The starting design is a 68-residue minibinder that lays a three-stranded sheet and a helix against its target, a PEP-utilising enzyme mobile domain-containing protein from Myxococcota. Nothing here was measured: the structures and outcomes all come from a predictive model.

Target sequence: MSDTDKAPLARGQGASPGQATGKMVFSPDEVVRLAAEGESVIFVRIETDSEDMPALRVAAGIVTTRGGLTSDAAIVARSLGKPCIAGCSSLVVSYADETLSVRGGVTLKKHHVLSIDGSRGLIFAD

Starting binder: SERYRVRFPVRLLDGDRVVYRWVEMELDADDLAEFRRRAARRARRARRRGRRSDVLFFGNPYVYRLRR

Structure prediction before any mutation:
């Protein structure tokens, strides 16, 4: 079954083109650590700030639940050539639980594998 | 809605180095308005905080209206 037949977990704005697959991670420090160990990581945040730059540099892809094409995350991702989906408002991040939930649907814990398509704004859970 | 191509330099810190990248994106009118509002906020932050505030410093953007 091809990727085009698979139902996406969510859709957002395609802020930076490209495809990436990796472990979902919320903590910037953990992104840096796992990337240094050779892991492919999708950095997932509600929003990003300046303290997230090291994680943004090394993440394989970036997802935010707030913001849009003009958010800091989107612009940094585009400047670095990293796939990015912004404004995924159907997704809910809990930093305390380290989970990503679909409104009215599943809850995924950190390290669950995600695939993103930054051109189409699509997120898939593997 | 009207579409715009926006091209601008972004100033990024790379460790202790300053790196400039050109960013280009296509925005509709609402997104362009938000881009301009965020740029103003970033400029105020940069004046107040110095080097750390310069991670996302926008230079003068080039804005081109796109045809159909």
């Amino acid at each position: 079954m091809s990727d085009t037949d698979k139902a996406p977990l969510a859709r957002g704005q395609g802020a930076s083109p490209g495809q990436a697959t990796g472990k979902m991670v919320f903590s910037p420090d953990e992104v840096v650590r796992l990337a240094a160990e050779g892991e492919s990581v999708i950095f997932v945040r509600i929003e990003t700030d300046s303290e997230d730059m090291p994680a943004l540099r090394v993440a394989a892809g970036i997802v935010t639940t707030r913001g849009g094409l003009t958010s800091d995350a989107a612009i940094v991702a585009r400047s670095l050539g990293k796939p990015c989906i912004a404004g995924c408002s159907s997704l809910v991040v809990s930093y305390a639980d380290e989970t990503l939930s679909v409104r009215g649907g599943v809850t995924l814990k950190k390290h669950h594998v995600l695939s993103i398509d930054g051109s189409r704004g699509l997120i898939f859970a593997d | 809605s009207e579409r715009y191509r926006v091209r601008f330099p972004v100033r990024l810190l790379d460790g202790d180095r300053v790196v400039y990248r050109w960013v280009e994106m296509e925005l509709d009118a609402d997104d362009l308005a938000e881009f301009r509002r965020r740029a103003a906020r970033r400029a105020r932050r940069a004046r107040r905080r110095g080097r750390r505030s310069d991670v996302l410093f926008f230079g003068n953007p080039y804005v081109y209206r796109l045809r159909r």

The binder's sheet covers a helical patch of the target that includes Met53, Ile75, Val76, Arg78 and Ser79. The binder's helix meets the target's loop at Thr70 and Ser71. Salt bridges join binder Asp14 to target Arg57, and binder Arg42 to target Asp72. Every swap is made in the binder and judged against the reference, the best design so far.

## Round 1: D14M, D31F, F35H

Asp14 pairs with target Arg57, while Asp31 skims and Phe35 rests against the target's Thr70 loop. From what the model says, these swaps likely diminish binding sharply. Met14 lies against target Met53 and Arg57, Phe31 grazes Thr70, and His35 still meets it. The lost salt bridge may contribute, but the effects cannot be separated here.

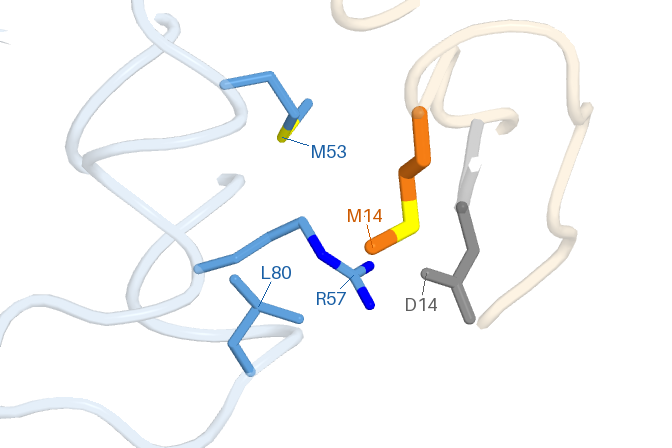
D14M near target Met53, Arg57 and Leu80, with the old side chain gray, the new one orange and target residues blue. These views use one predicted model apiece and draw its polar contacts as dashes; the text goes by what most predictions agree on, which may be fewer bonds.

## Round 2: L13I, R21A, L56M

Leu13 hydrogen-bonds through its backbone to target Arg57, Arg21 touches target Ser79, and Leu56 contacts target Asp72 and Val76. The variant's predicted interaction gains strength, and it becomes the reference.

Ile13 only brushes target Met53, Ala21 keeps Ser79, and Met56 reaches target Asp49, Ser50, Met53 and Val76. Binder Val19 also picks up target Leu80. Flexible methionine may fit this surface better than branched leucine, though no single swap can claim the credit.

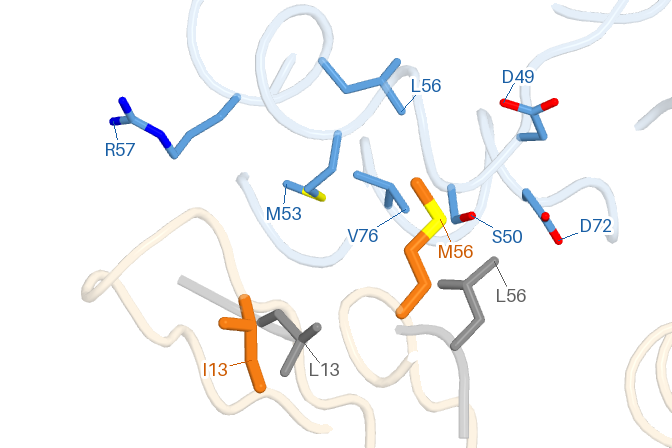
L56M and L13I, with target Asp49, Ser50, Met53, Arg57 and Val76.

## Round 3: A21G, R51M, F58E

Ala21 touches target Ser79, Arg51 has no lasting contact, and Phe58 lies across target Asp72, Ile75 and Val76. Grafting these swaps onto the reference greatly loosens its predicted grip. None of the new residues holds the target. Glutamate probably suits neither the hydrophobic surface nor the negative Asp72, and glycine may destabilize its strand.

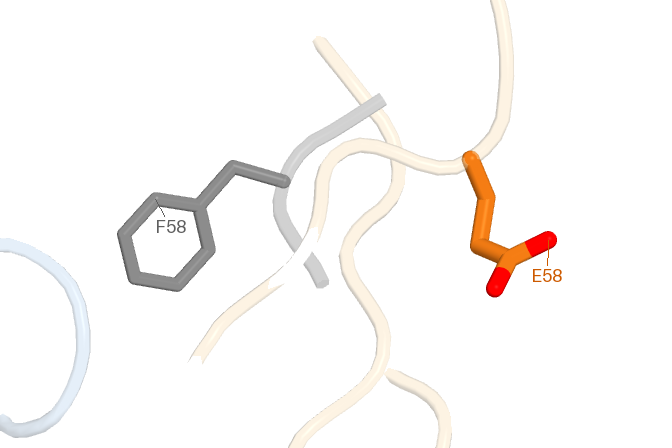
F58E, with the old binder laid onto the new pose and no target residue close enough to draw.

## Round 4: L27Q, F35V, F58Y

Leu27 contacts target Leu69 and Thr70, Phe35 also meets Thr70, and Phe58 covers the target's Ile75 patch. Carrying these swaps, the design is predicted to be a much weaker binder. The model cannot place it reliably, so its contacts are unknown. Disturbing several hydrophobic supports at once may be too much.

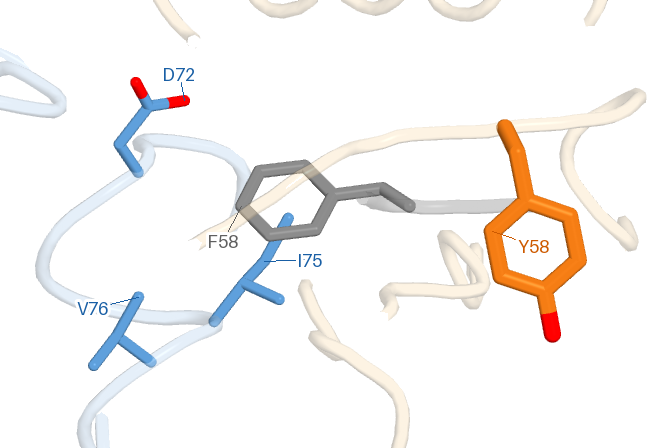
F58Y, laid onto the earlier design's pose beside target Asp72, Ile75 and Val76.

## Round 5: V19T

Val19 rests on target Leu80. Should this swap be made, recognition of the target is expected to continue about unaltered, so the reference stays. Threonine, shaped much like valine, keeps Leu80 and adds a hydrogen bond to target Arg57. That bond may merely repay the cost of stripping water from the partners.

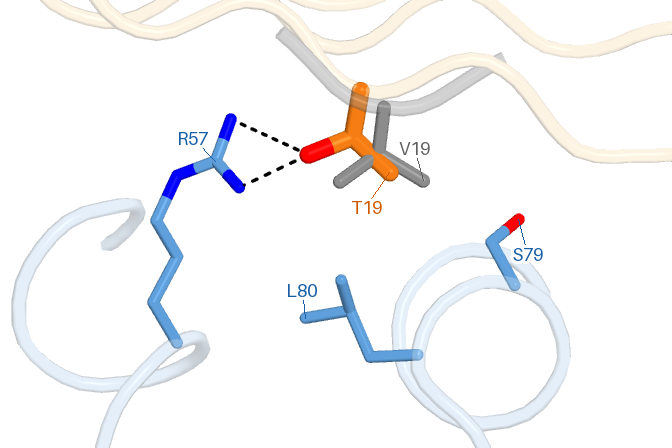
V19T with target Arg57, Ser79 and Leu80.

## Round 6: R51P

Arg51 sits in a binder loop without lasting target contact. Against the reference, this variant wins on predicted affinity and is carried forward. Pro51 makes no lasting contact either, so contacts do not explain the gain. Proline restricts the backbone and might steady the loop leading to binder Met56 and Phe58.

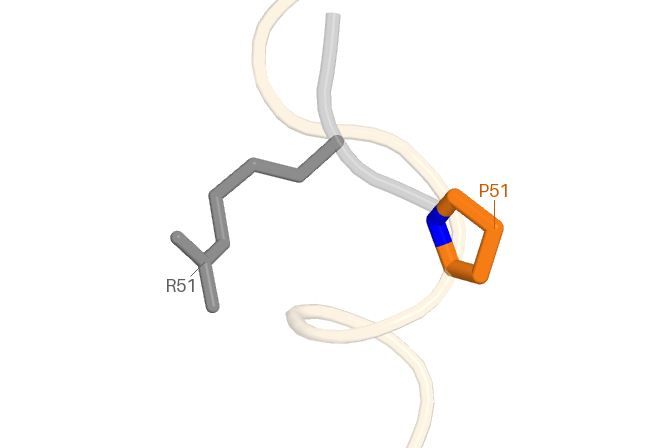
R51P, with the old binder laid onto the new pose and no target residue within drawing range.

## Round 7: V23A

Val23, on the second strand, touches target Arg78 and Ser79. According to the model, this swap likely weakens binding a great deal. Alanine keeps both neighbors, but binder Met56 loses target Ser50, Met53 and Val76. Valine's bulk and preference for strands may help seat the whole sheet.

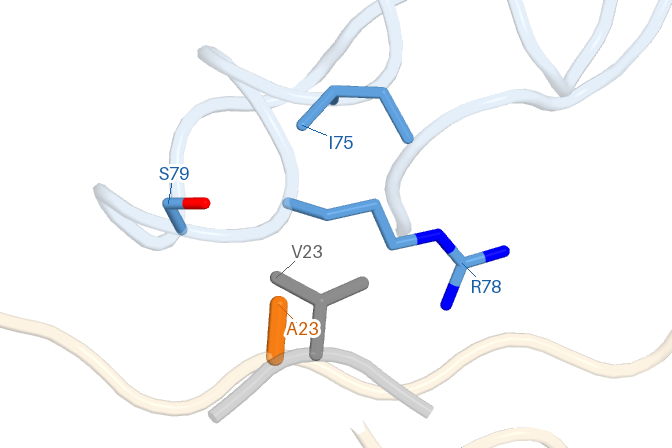
V23A with target Ile75, Arg78 and Ser79.

## Round 8: D54A, V55L, F57Y

Of these binder residues, only Val55 steadily touches the target, at Ser50. The variant's modelled interaction loses much of the reference's strength. Leu55 adds target Asp72, while Ala54 and Tyr57 remain unengaged. Binder Leu12 loses target Val76 and binder Val19 loses target Leu80, suggesting that the sheet sits less snugly.

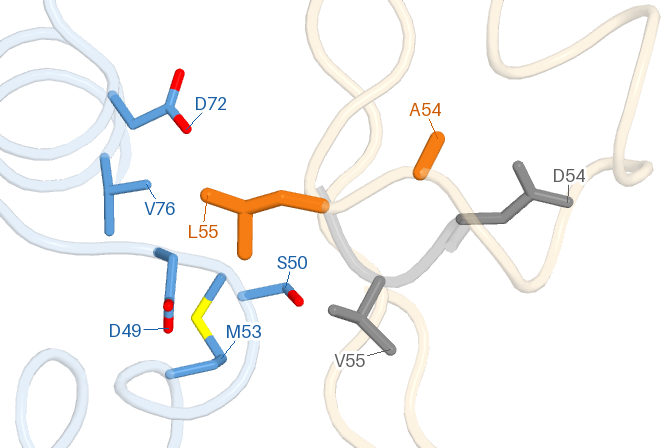
V55L and D54A near target Ser50, Met53, Asp72 and Val76.

## Round 9: F58L

Phe58 spans target Asp72, Ile75 and Val76. Grafting leucine into its place markedly loosens the predicted grip. Leu58 finds no stable contact, and binder Met56 slips off target Ser50 and Met53. This lone swap suggests that being hydrophobic is not enough: the ring's reach and flat face seem to matter.

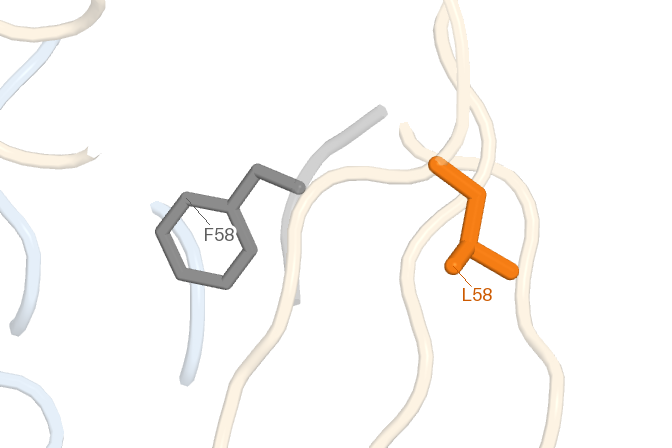
F58L, with the old binder laid onto the new pose and no target residue near enough to show.

## Round 10: I13N, R17I, D54A

Ile13 grazes target Met53, Arg17 lies against the like-charged target Arg57, and Asp54 has no regular partner. With these swaps, the model expects a far weaker binder. Asn13 still grazes Met53, Ile17 stays on Arg57, and Ala54 meets target Ser50. Any relief of repulsion seems outweighed, perhaps because binder Val19, Val55 and Met56 lose contacts.

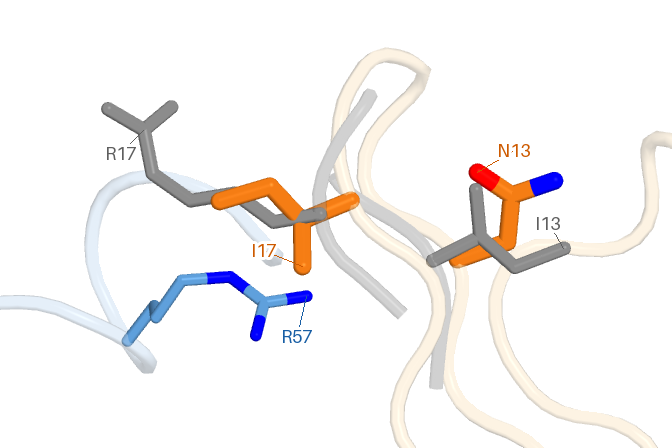
R17I and I13N with target Arg57.

## Round 11: D14I, L27D, R38W

Asp14 touches target Pro54 and pairs with Arg57, while Leu27 and Arg38 line the target's Thr70 loop. Should these swaps be made, predicted recognition deteriorates severely. No trustworthy pose emerges. Removing a salt bridge, charging a hydrophobic position and adding a bulky ring are all possible causes.

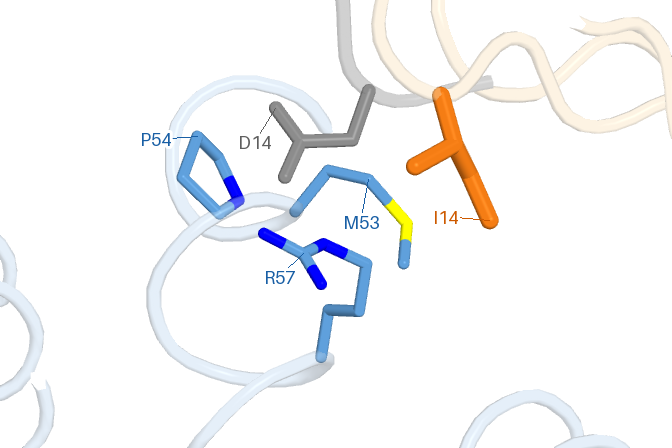
D14I, laid onto the earlier design's pose beside target Met53, Pro54 and Arg57.

## Round 12: E34D, M56Q, F58L

Glu34 skims target Thr70. Met56 contacts target Ser50, Met53, Asp72 and Val76, beside Phe58 on the Ile75 patch. Against the reference, the variant loses heavily on computed affinity. Asp34 hydrogen-bonds to Thr70, but Gln56 and Leu58 both disengage. F58L is costly alone, so glutamine's share is uncertain.

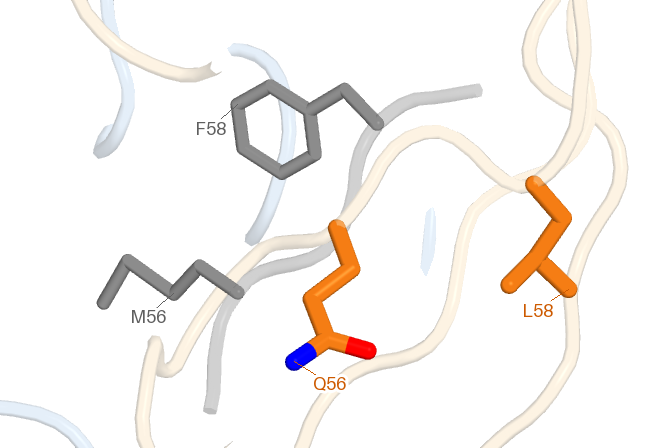
M56Q and F58L, with the old binder laid onto the new pose and no target residue close by.

## Round 13: E26W, R38Q, F58L

Glu26 brushes target Leu69, Arg38 lies along target Thr70 and Ser71, and Phe58 covers target Ile75. The model says these swaps likely reduce binding substantially. Trp26 only grazes target Arg78, while Gln38 hydrogen-bonds to target Gln13 and the backbone of Leu69 and Thr70. These bonds apparently cannot compensate for Leu58, again out of contact.

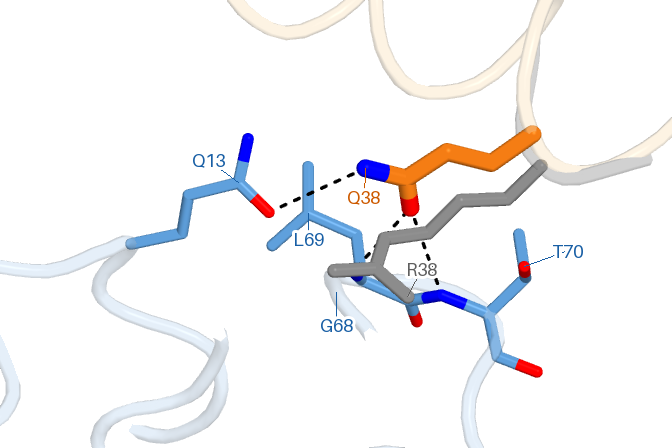
R38Q with target Gln13, Gly68, Leu69 and Thr70, the old binder laid onto the new pose.

## Round 14: V19E

Val19 sits against target Leu80. The variant's predicted interaction falls far below the reference in strength. Glu19 forms a salt bridge with target Arg57 but gives up Leu80, and binder Leu12 and Met56 lose contacts too. Since threonine keeps Leu80 and is tolerated, compact packing probably matters more here than charge pairing.

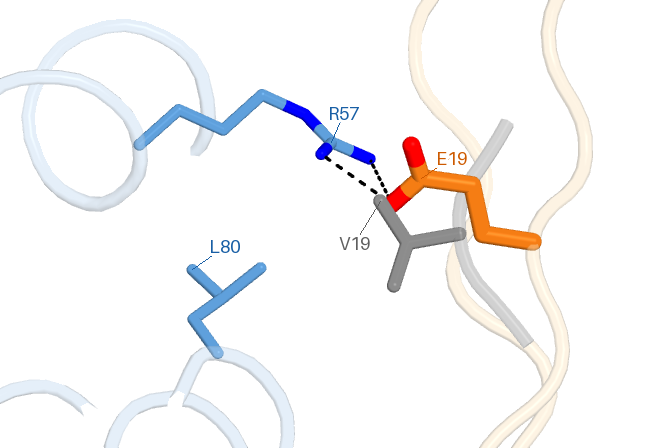
V19E with target Arg57 and Leu80.

## Round 15: I13N, M56Q, F58L

Ile13 lightly touches target Met53, while Met56 and Phe58 share target Asp72 and Val76. Grafting these swaps onto the reference leaves a much looser modelled grip. Asn13 remains marginal, and neither Gln56 nor Leu58 holds on. As in round 12, losing the third strand's packing is the likely reason.

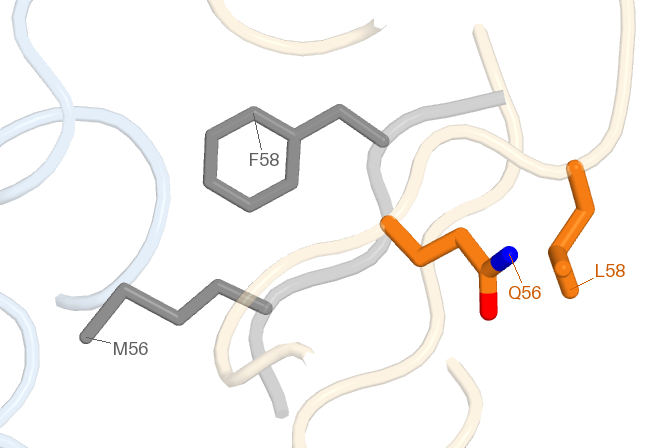
M56Q and F58L, with the old binder laid onto the new pose and no target residue in range.

## Round 16: R38N, M56K, F58R

Arg38 meets target Thr70 and Ser71, and Met56 and Phe58 flank target Val76. Carrying these swaps, the design is expected to bind far more weakly. Asn38 hydrogen-bonds to Thr70, but neither Lys56 nor Arg58 settles on the target, even at the negative Asp72. This patch seems to favor nonpolar cover over opposite charge.

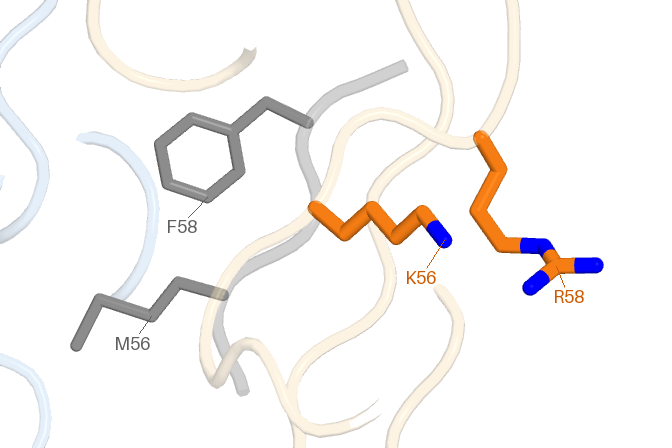
M56K and F58R, with the old binder laid onto the new pose and no target residue near enough to draw.

## Round 17: F35H

Phe35, on the binder's helix, rests against target Thr70. Should histidine replace it, predicted recognition deteriorates greatly. His35 still touches Thr70, but the pose shifts and binder Leu12 loses target Met53 and Val76. The larger, less polar phenyl ring may help orient the binder. This swap alone could account for round 1.

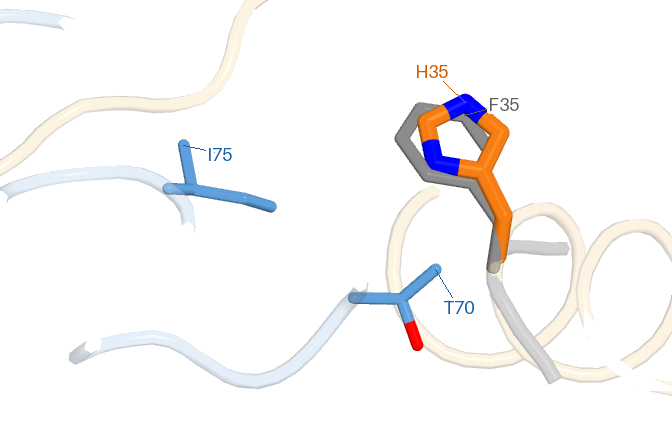
F35H with target Thr70 and Ile75.

## What the target wants

The best design is the reference from round 6, carrying L13I, R21A, L56M and R51P. It is predicted to bind far better than the start, with a confidently modelled interface.

Final binder: SERYRVRFPVRLIDGDRVVYAWVEMELDADDLAEFRRRAARRARRARRRGPRSDVMFFGNPYVYRLRR

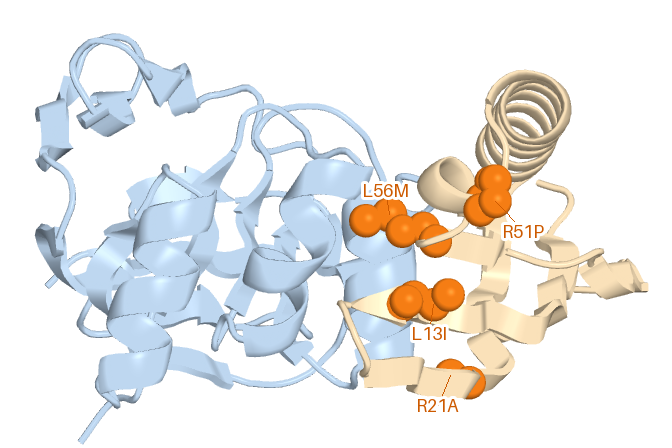
The final complex, with the target pale blue, the binder pale orange and side chains that differ from the start as orange spheres.

The predictions favor nonpolar cover for the target's Met53, Ile75, Val76 and Leu80, supplied by binder Phe8, Leu12, Val19, Met56 and Phe58. Single swaps support phenylalanine at binder positions 35 and 58, valine at 23, valine or threonine at 19, and proline at 51, away from the interface. Met56, Leu27 and the salt bridges from binder Asp14 and Arg42 look worth keeping, though none is tested alone.

The predictions argue against shrinking binder Val23, Phe35 or Phe58, and against charges at positions 19, 56 or 58. Above all, they disfavor trading close packing for a new hydrogen bond or salt bridge.